The target is malonyl CoA-acyl carrier protein transacylase from Deinococci.

Target sequence: MMAALFPGQGSQEIGMGRALYEGSRAAREALERAEAALPGLLKLMWEGPEEELKLTANQQPALLAVGYAAFQAYLEMGGALPSFAAGHSLGEWTAHVAAGTLSLEDGLRLVRRRGEYMQEAVPVGAGAMAAVLKVPAQTIQELTAGIAGVEIANYNSPEQTVISGTAAGVAEAAEVLKSQRARVIPLPVSAPFHSSLMRPARERLAADLAQVELSTPRFPVYSNVLAQPETRPPVIRELLLEQITHAVRWVEILQHLKEQGVRVYLEFGSGKVLTGLVGRTLEGVEARALTNPQEIAESLAVLGQG

Starting minibinder sequence: DDDDDDDDDIKELAKKLYDALAKSNKKSSSYEKALKQIKDLLDDTDDDDELEQALLTIIQNFNITDDEFEKLYKKI

Here is the predicted structure of the unmutated complex.
Amino acid sequence: MMAALFPGQGSQEIGMGRALYEGSRAAREALERAEAALPGLLKLMWEGPEEELKLTANQQPALLAVGYAAFQAYLEMGGALPSFAAGHSLGEWTAHVAAGTLSLEDGLRLVRRRGEYMQEAVPVGAGAMAAVLKVPAQTIQELTAGIAGVEIANYNSPEQTVISGTAAGVAEAAEVLKSQRARVIPLPVSAPFHSSLMRPARERLAADLAQVELSTPRFPVYSNVLAQPETRPPVIRELLLEQITHAVRWVEILQHLKEQGVRVYLEFGSGKVLTGLVGRTLEGVEARALTNPQEIAESLAVLGQG
Amino acid sequence: DDDDDDDDDIKELAKKLYDALAKSNKKSSSYEKALKQIKDLLDDTDDDDELEQALLTIIQNFNITDDEFEKLYKKI
């Protein structure tokens, strides 16, 4: 059994998707459709500037386009449909486009707006996020339970949890966690993603999503909110909105996938962030990043032989 | 497992990344914050796994790009 994984913010890089464009007709067609829907996207992805590509409103559609293009190249080269898909935050939207829940064009426009709304949800400087290493999420929950304005945003691996909230809440949580031997890394973000402070973004996106038809996916996609696979369009619509204000339960998603019998994890698009998280969370499985036609061909050859 | 000395010595790789970033012509608050985080990390830990996880976290979230830095980053 194979699961398709789609990365979120942090996986972008200048030049991503160019090898796919040049080496796969299906990827080229996907990227040309993306360019038509969001003119200037390919130039930004390939030429930068980096400061613009890292903006949330540009980063999200760029990652979606490349993840989808990599998946289309994989299918063109003879890859089988996955048994399940999962995506980290933005990547859940990419997984749904790959599964056919949303058209590529609708997915791109929605995540452009998602990025804009998330950035605009609070005044600059009002929110913060920090990565917390070396302590389990349960310890973080216990130590921060009495602190106002801080929530867990991501359960990324057994030893990496991200907290999010008001600048004051995150700062207080960081002091408590450091006193308990945690490594706390303040993140250079301008908004407290995956916290209740994102409610204005959720409400604005709800209006846009209401205008879009959702179809039954070709394969189940895991909800970040529930850490469970889902196939029912009305439920998917609600979970995609809830995602913005709730934690990404990545550890639980990976564990549930393994319990379903998944032994092969393929990351599509750019970078190897999710491949790394599989290695830190699961034992006895295979994980590979598929960012270009050569990596796709190598993976199919190895998996087809065994 | 890689027999290359660079792969076996994550602390030396982190020092090289710090030096590359410190010599960069780019000036931004993200670069200055990243320099501080990497220095604090090098001063505070001798755990290779923590060092690797923290470096990847810094690189990915501070969006640091430089030709010498990216060559070193790909070794992680």

All structures and binding outcomes here were predicted from models of the complex, and none was measured.

The first variant was N61R, in helix 3 of the binder, where the asparagine lay against the target's L187 and P188. The mutant was expected to bind less tightly than the starting design. The arginine kept L187 but lost P188, and a new contact between the binder's Y73 and the target's K272 did not make up the difference. A compact side chain probably fitted this nonpolar loop better than a long, charged one.

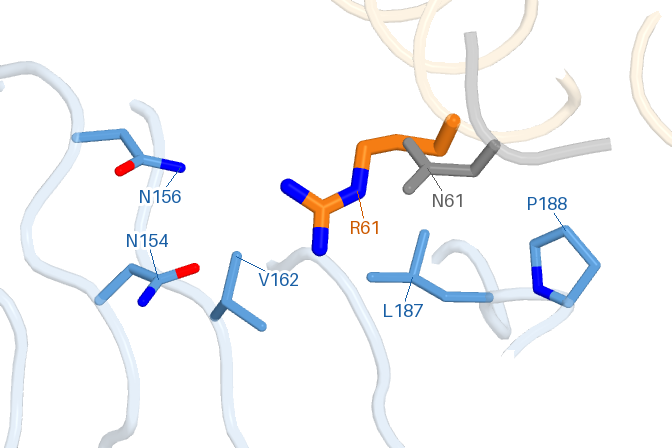
N61R near the target's L187 and P188, with the old side chain in gray, the new one in orange and target residues in blue. In every panel, a dashed line is a polar contact in that particular model; the text counts only contacts that most of the models share.

D49Q removed a helix 3 acid that formed a salt bridge with the target's R280 but also sat near the like-charged E159. The predicted effect on binding was a probable wash. The glutamine made no lasting target contact, while the binder's Q37 picked up the target's I185 and its Q53 left R280. Losing an attraction and a repulsion together may have cancelled out, and D49 stayed.

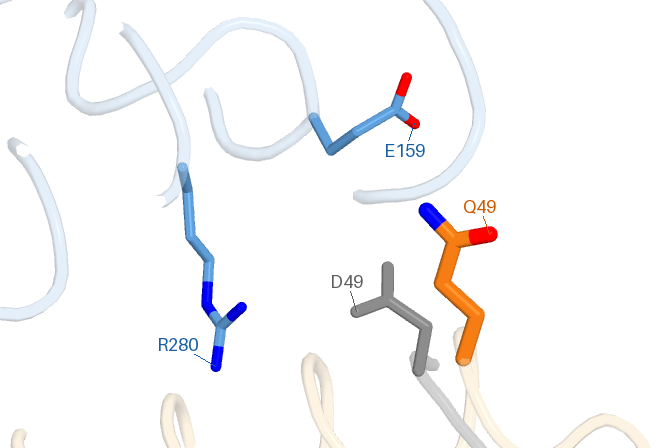
D49Q with the target's E159 and R280.

E52I replaced the other helix 3 acid paired with the target's R280. This change was predicted to weaken binding. The variant could not be placed reliably on the target, so there were no new contacts to read. A reasonable inference is that E52 was the more useful partner for R280 in this design, a role that an uncharged isoleucine could not fill.

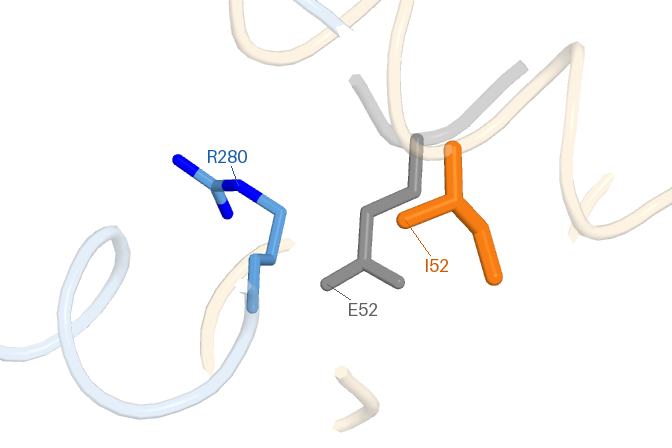
E52I beside the target's R280.

Further along helix 3, Q60I changed a glutamine that rested against the target's V273. Its modelled affinity seemed lower than that of the starting design, still the best so far. No dependable bound arrangement emerged. Although isoleucine looks like a natural neighbor for valine, the site may have needed the reach or polar tip of glutamine.

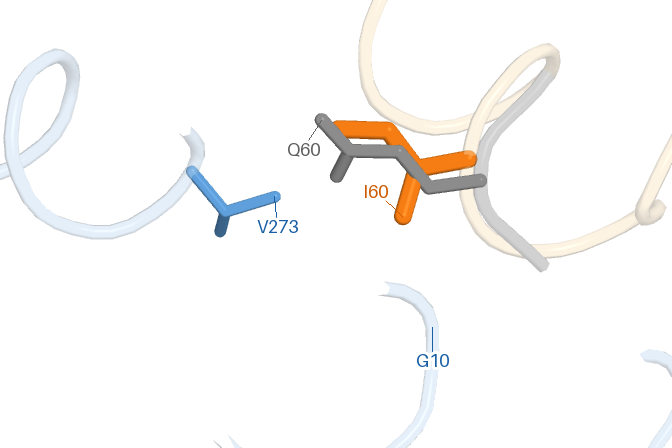
Q60I with the target's G10 and V273.

Q60E gave that same neighbor of the target's V273 a negative charge with almost no change in shape. The mutant was expected to bind more tightly than the best design so far. E60 kept V273 and formed a salt bridge with the target's R280, which gave up its contacts with the binder's D49, E52 and Q53. The binder's L56 now lay against R280, its Q53 against E159 and its Q37 against I185. The glutamate probably helped by serving both V273 and R280 from one position. Q60E was carried forward.

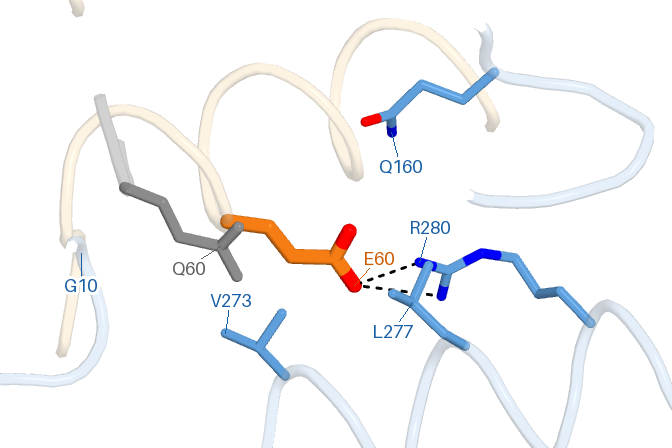
Q60E among the target's Q160, V273, L277 and R280.

E50R reversed the charge of the binder's E50, early in helix 3, which lay against the target's K134 and R183 and formed salt bridges with both. The prediction was a probable impairment, and a large one. The model found no convincing way to dock the variant. Most likely, placing an arginine beside two basic residues turned attraction into repulsion.

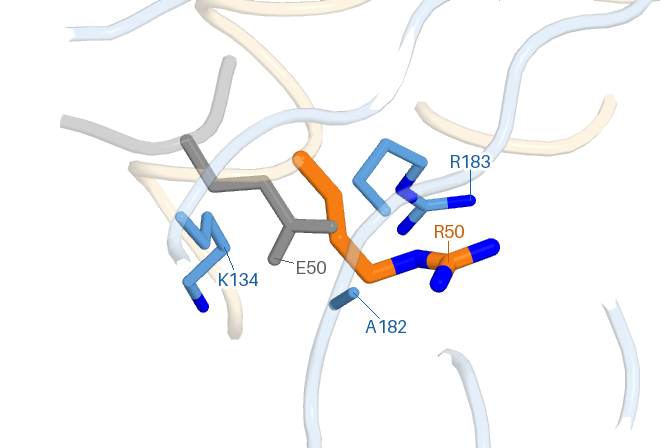
E50R laid onto the earlier design's pose, with the target's K134 and R183.

E60F put an aromatic ring in place of the binder glutamate that touched the target's V273 and paired with R280. It was predicted to weaken binding greatly. The phenylalanine still touched V273, but could not form the salt bridge. The binder's E52 paired with R280 again, while its L56 lost that arginine and its S30 lost a hydrogen bond to the target's K54. Together with Q60I, this suggested that hydrophobic bulk at position 60 was a poor substitute for a polar, preferably acidic, tip.

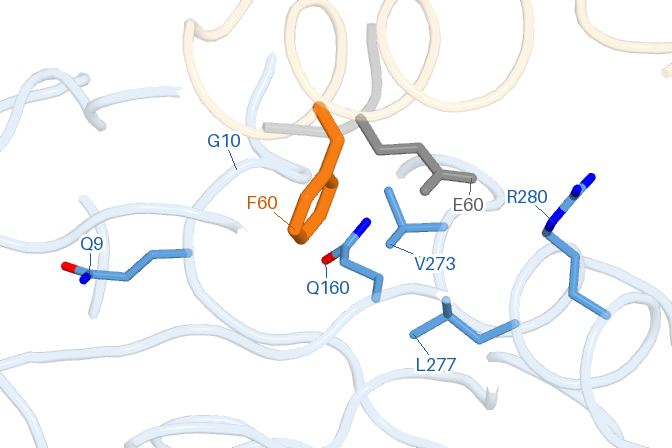
E60F with the target's G10, V273, L277 and R280.

K33M altered a helix 2 lysine that only grazed the target's P188. The variant's computed affinity appeared higher than that of the best design so far. The methionine settled against the target's P186, L187 and P188, and the binder's L41 gained contact with R183, although the hydrogen bond from its S30 to the target's K54 was lost. A flexible, uncharged side chain probably suited this stretch of proline and leucine because it could cover the surface without burying a charge. K33M was kept alongside Q60E.

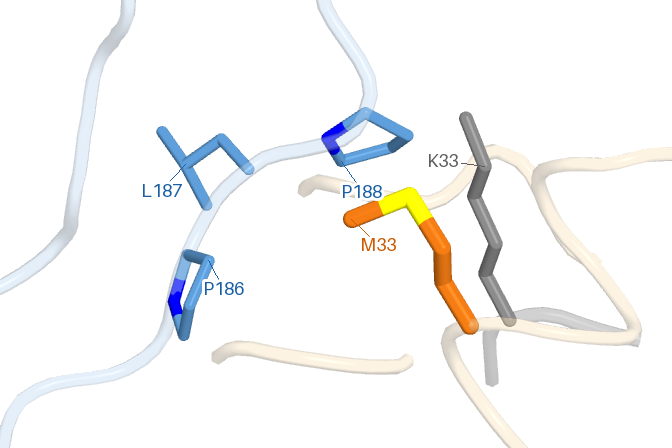
K33M beside the target's P186, L187 and P188.

L41E introduced an acid in helix 2, where the leucine leaned on the target's R183. The mutant was expected to bind less well than the best design so far. E41 kept the contact and added a salt bridge to R183, and the binder's T57 gained the target's L133, but the binder's E50 lost its own bridge to R183. The new acid seems to have competed for an arginine that already had partners, trading one ion pair for another.

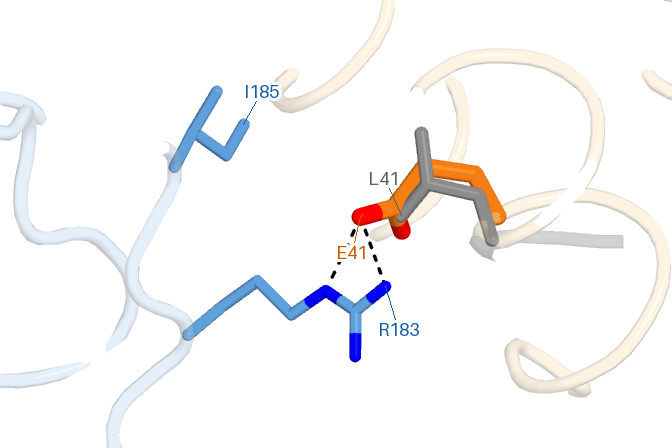
L41E with the target's R183 and I185.

N63S shortened a residue in the loop after helix 3, where the asparagine hydrogen bonded to the target's Q12, including its backbone. For predicted binding, this was a probable wash. The serine kept a hydrogen bond to Q12 but not the one to the backbone. A small polar group was apparently enough here, but with no gain, N63 remained.

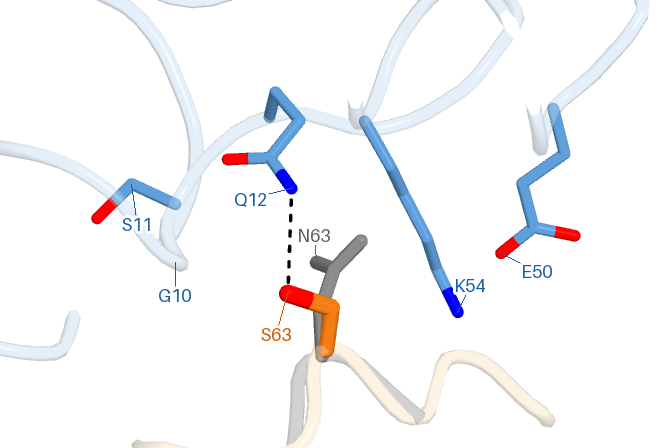
N63S near the target's G10, S11 and Q12.

E70K reversed a charge in helix 4, where the binder's glutamate sat close to the target's E13. The change was predicted to strengthen binding. The lysine formed a salt bridge with E13, so the likely explanation is that one substitution both relieved a repulsion and added an attraction. E70K joined Q60E and K33M in the best design so far.

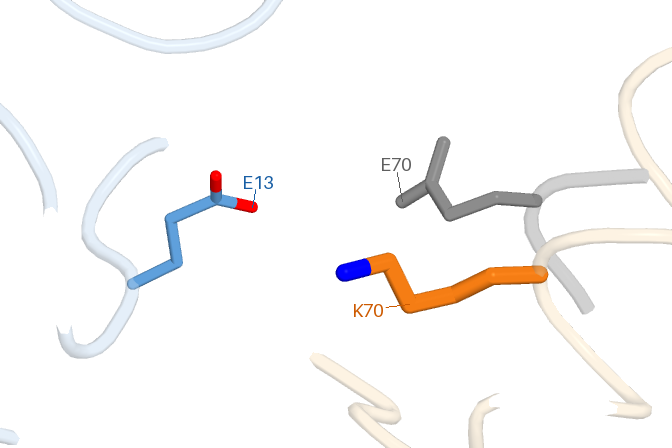
E70K beside the target's E13.

E50A trimmed the binder's E50 to a methyl side chain, removing the acid that paired with the target's K134 and R183. The modelled affinity seemed lower than that of the best design so far. The alanine had no consistent contact with the target. Deleting this charge cost less than reversing it had on the earlier design, which fits the idea that the basic patch rewards an acid and repels another base.

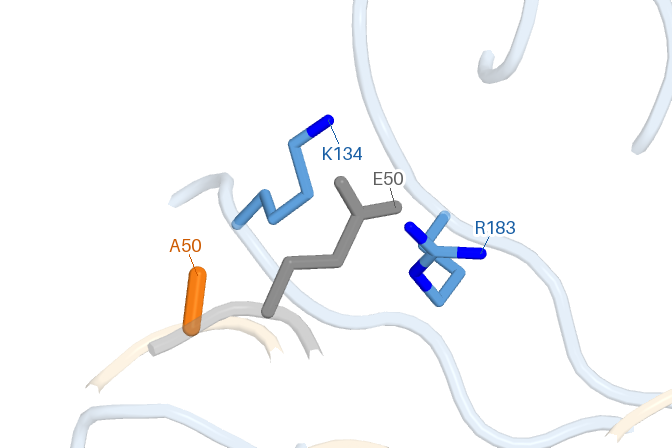
E50A with the target's K134 and R183.

Q37N took one methylene out of a helix 2 glutamine that rested on the target's I185. The mutant was expected to bind about as well as the best design so far. The asparagine only brushed I185 and P186, while the binder's S30 came into contact with the target's P188. Either the glutamine contributed little or the new contact offset its loss. Q37 was retained.

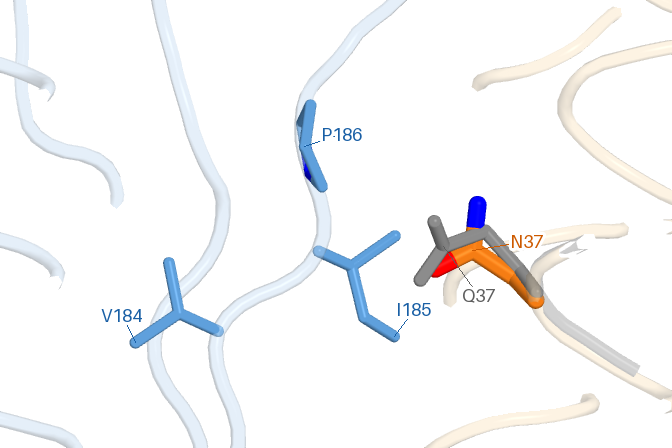
Q37N along the target's V184, I185 and P186.

T57P changed a threonine within helix 3 that hydrogen bonded to the target's Q160 and sat against I185. The computed result was a probable impairment, and a severe one. The proline touched the target's L133 and Q160 but made neither original interaction, and the binder's N61 took up a hydrogen bond to Q160. Proline lacks both a hydroxyl and the backbone NH that a helix relies on, so lost contacts and helix strain may both have contributed.

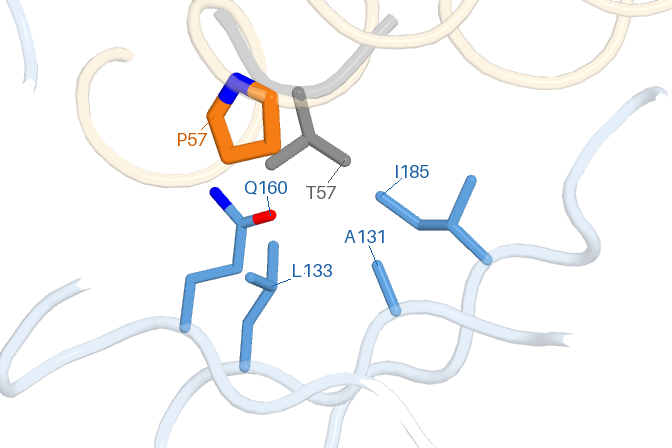
T57P among the target's L133, Q160 and I185.

A54R placed a long, charged side chain in helix 3, where the binder's alanine made only glancing contact with the target's L133 and I185. It was predicted to weaken binding sharply. No trustworthy complex was obtained. The alanine's light contact need not have meant spare room: arginine may have crowded those hydrophobic residues, and it would also have brought positive charge near the target's R183.

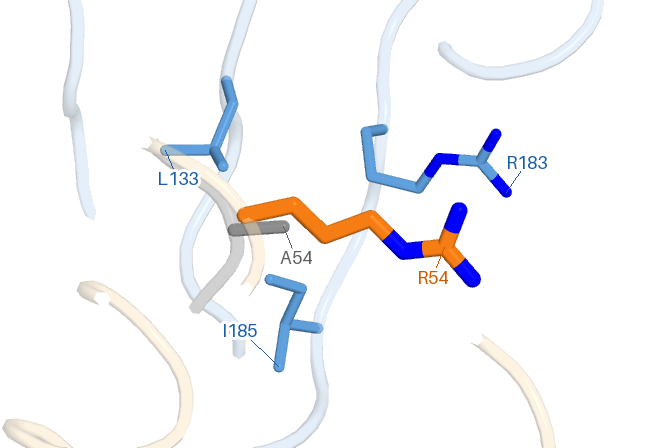
A54R with the target's L133, R183 and I185.

Q53P replaced a helix 3 glutamine that lay against the target's E159. The variant's predicted affinity appeared far lower than that of the best design so far. The proline scarcely reached the target's L133 and E159. As with T57P, the damage probably went beyond a lost contact to distortion of the helix that carried most of the interface.

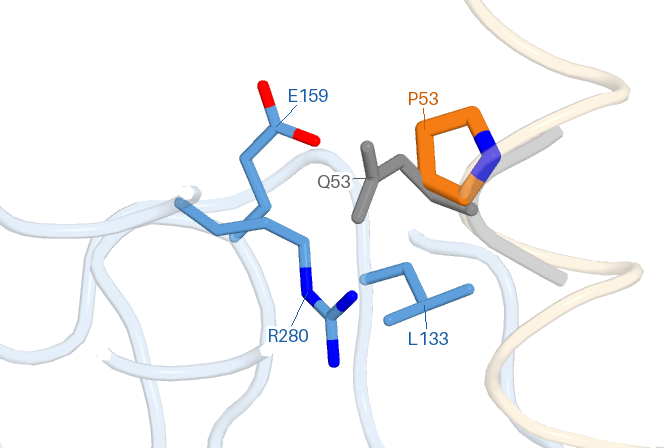
Q53P with the target's L133, E159 and R280.

The best design overall combined K33M, Q60E and E70K. It was predicted to bind far better than the starting design, and its interface was modelled with confidence.

Final sequence: DDDDDDDDDIKELAKKLYDALAKSNKKSSSYEMALKQIKDLLDDTDDDDELEQALLTIIENFNITDDEFKKLYKKI

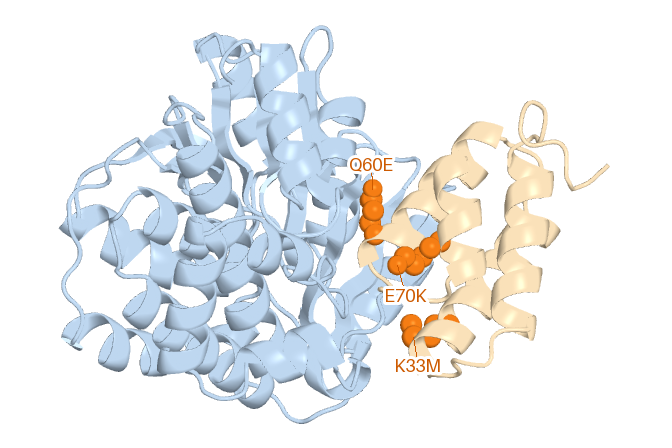
The final complex, with the target in pale blue, the binder in pale orange and the side chains changed by K33M, Q60E and E70K as orange spheres.

Against this target, the predictions favored an intact helix 3 with well-placed charges: a glutamate at binder position 50 for the target's K134 and R183, and another at 60 to touch V273 and pair with R280. On the flanking helices they favored methionine at 33 over the target's P186 to P188, and lysine at 70 opposite E13.

The preferred designs also kept the binder's small A54 near the target's L133 and I185, its T57 hydrogen bonded to Q160, its compact N61 against L187, and its L41 and D44 at R183. Binder positions 37, 49 and 63 tolerated the polar replacements tried. The predictions argued against proline within helix 3, arginine at 50, 54 or 61, hydrophobic replacements at 52 or 60, removing the acid at 50, and adding an acid at 41 that competes with it for the target's R183.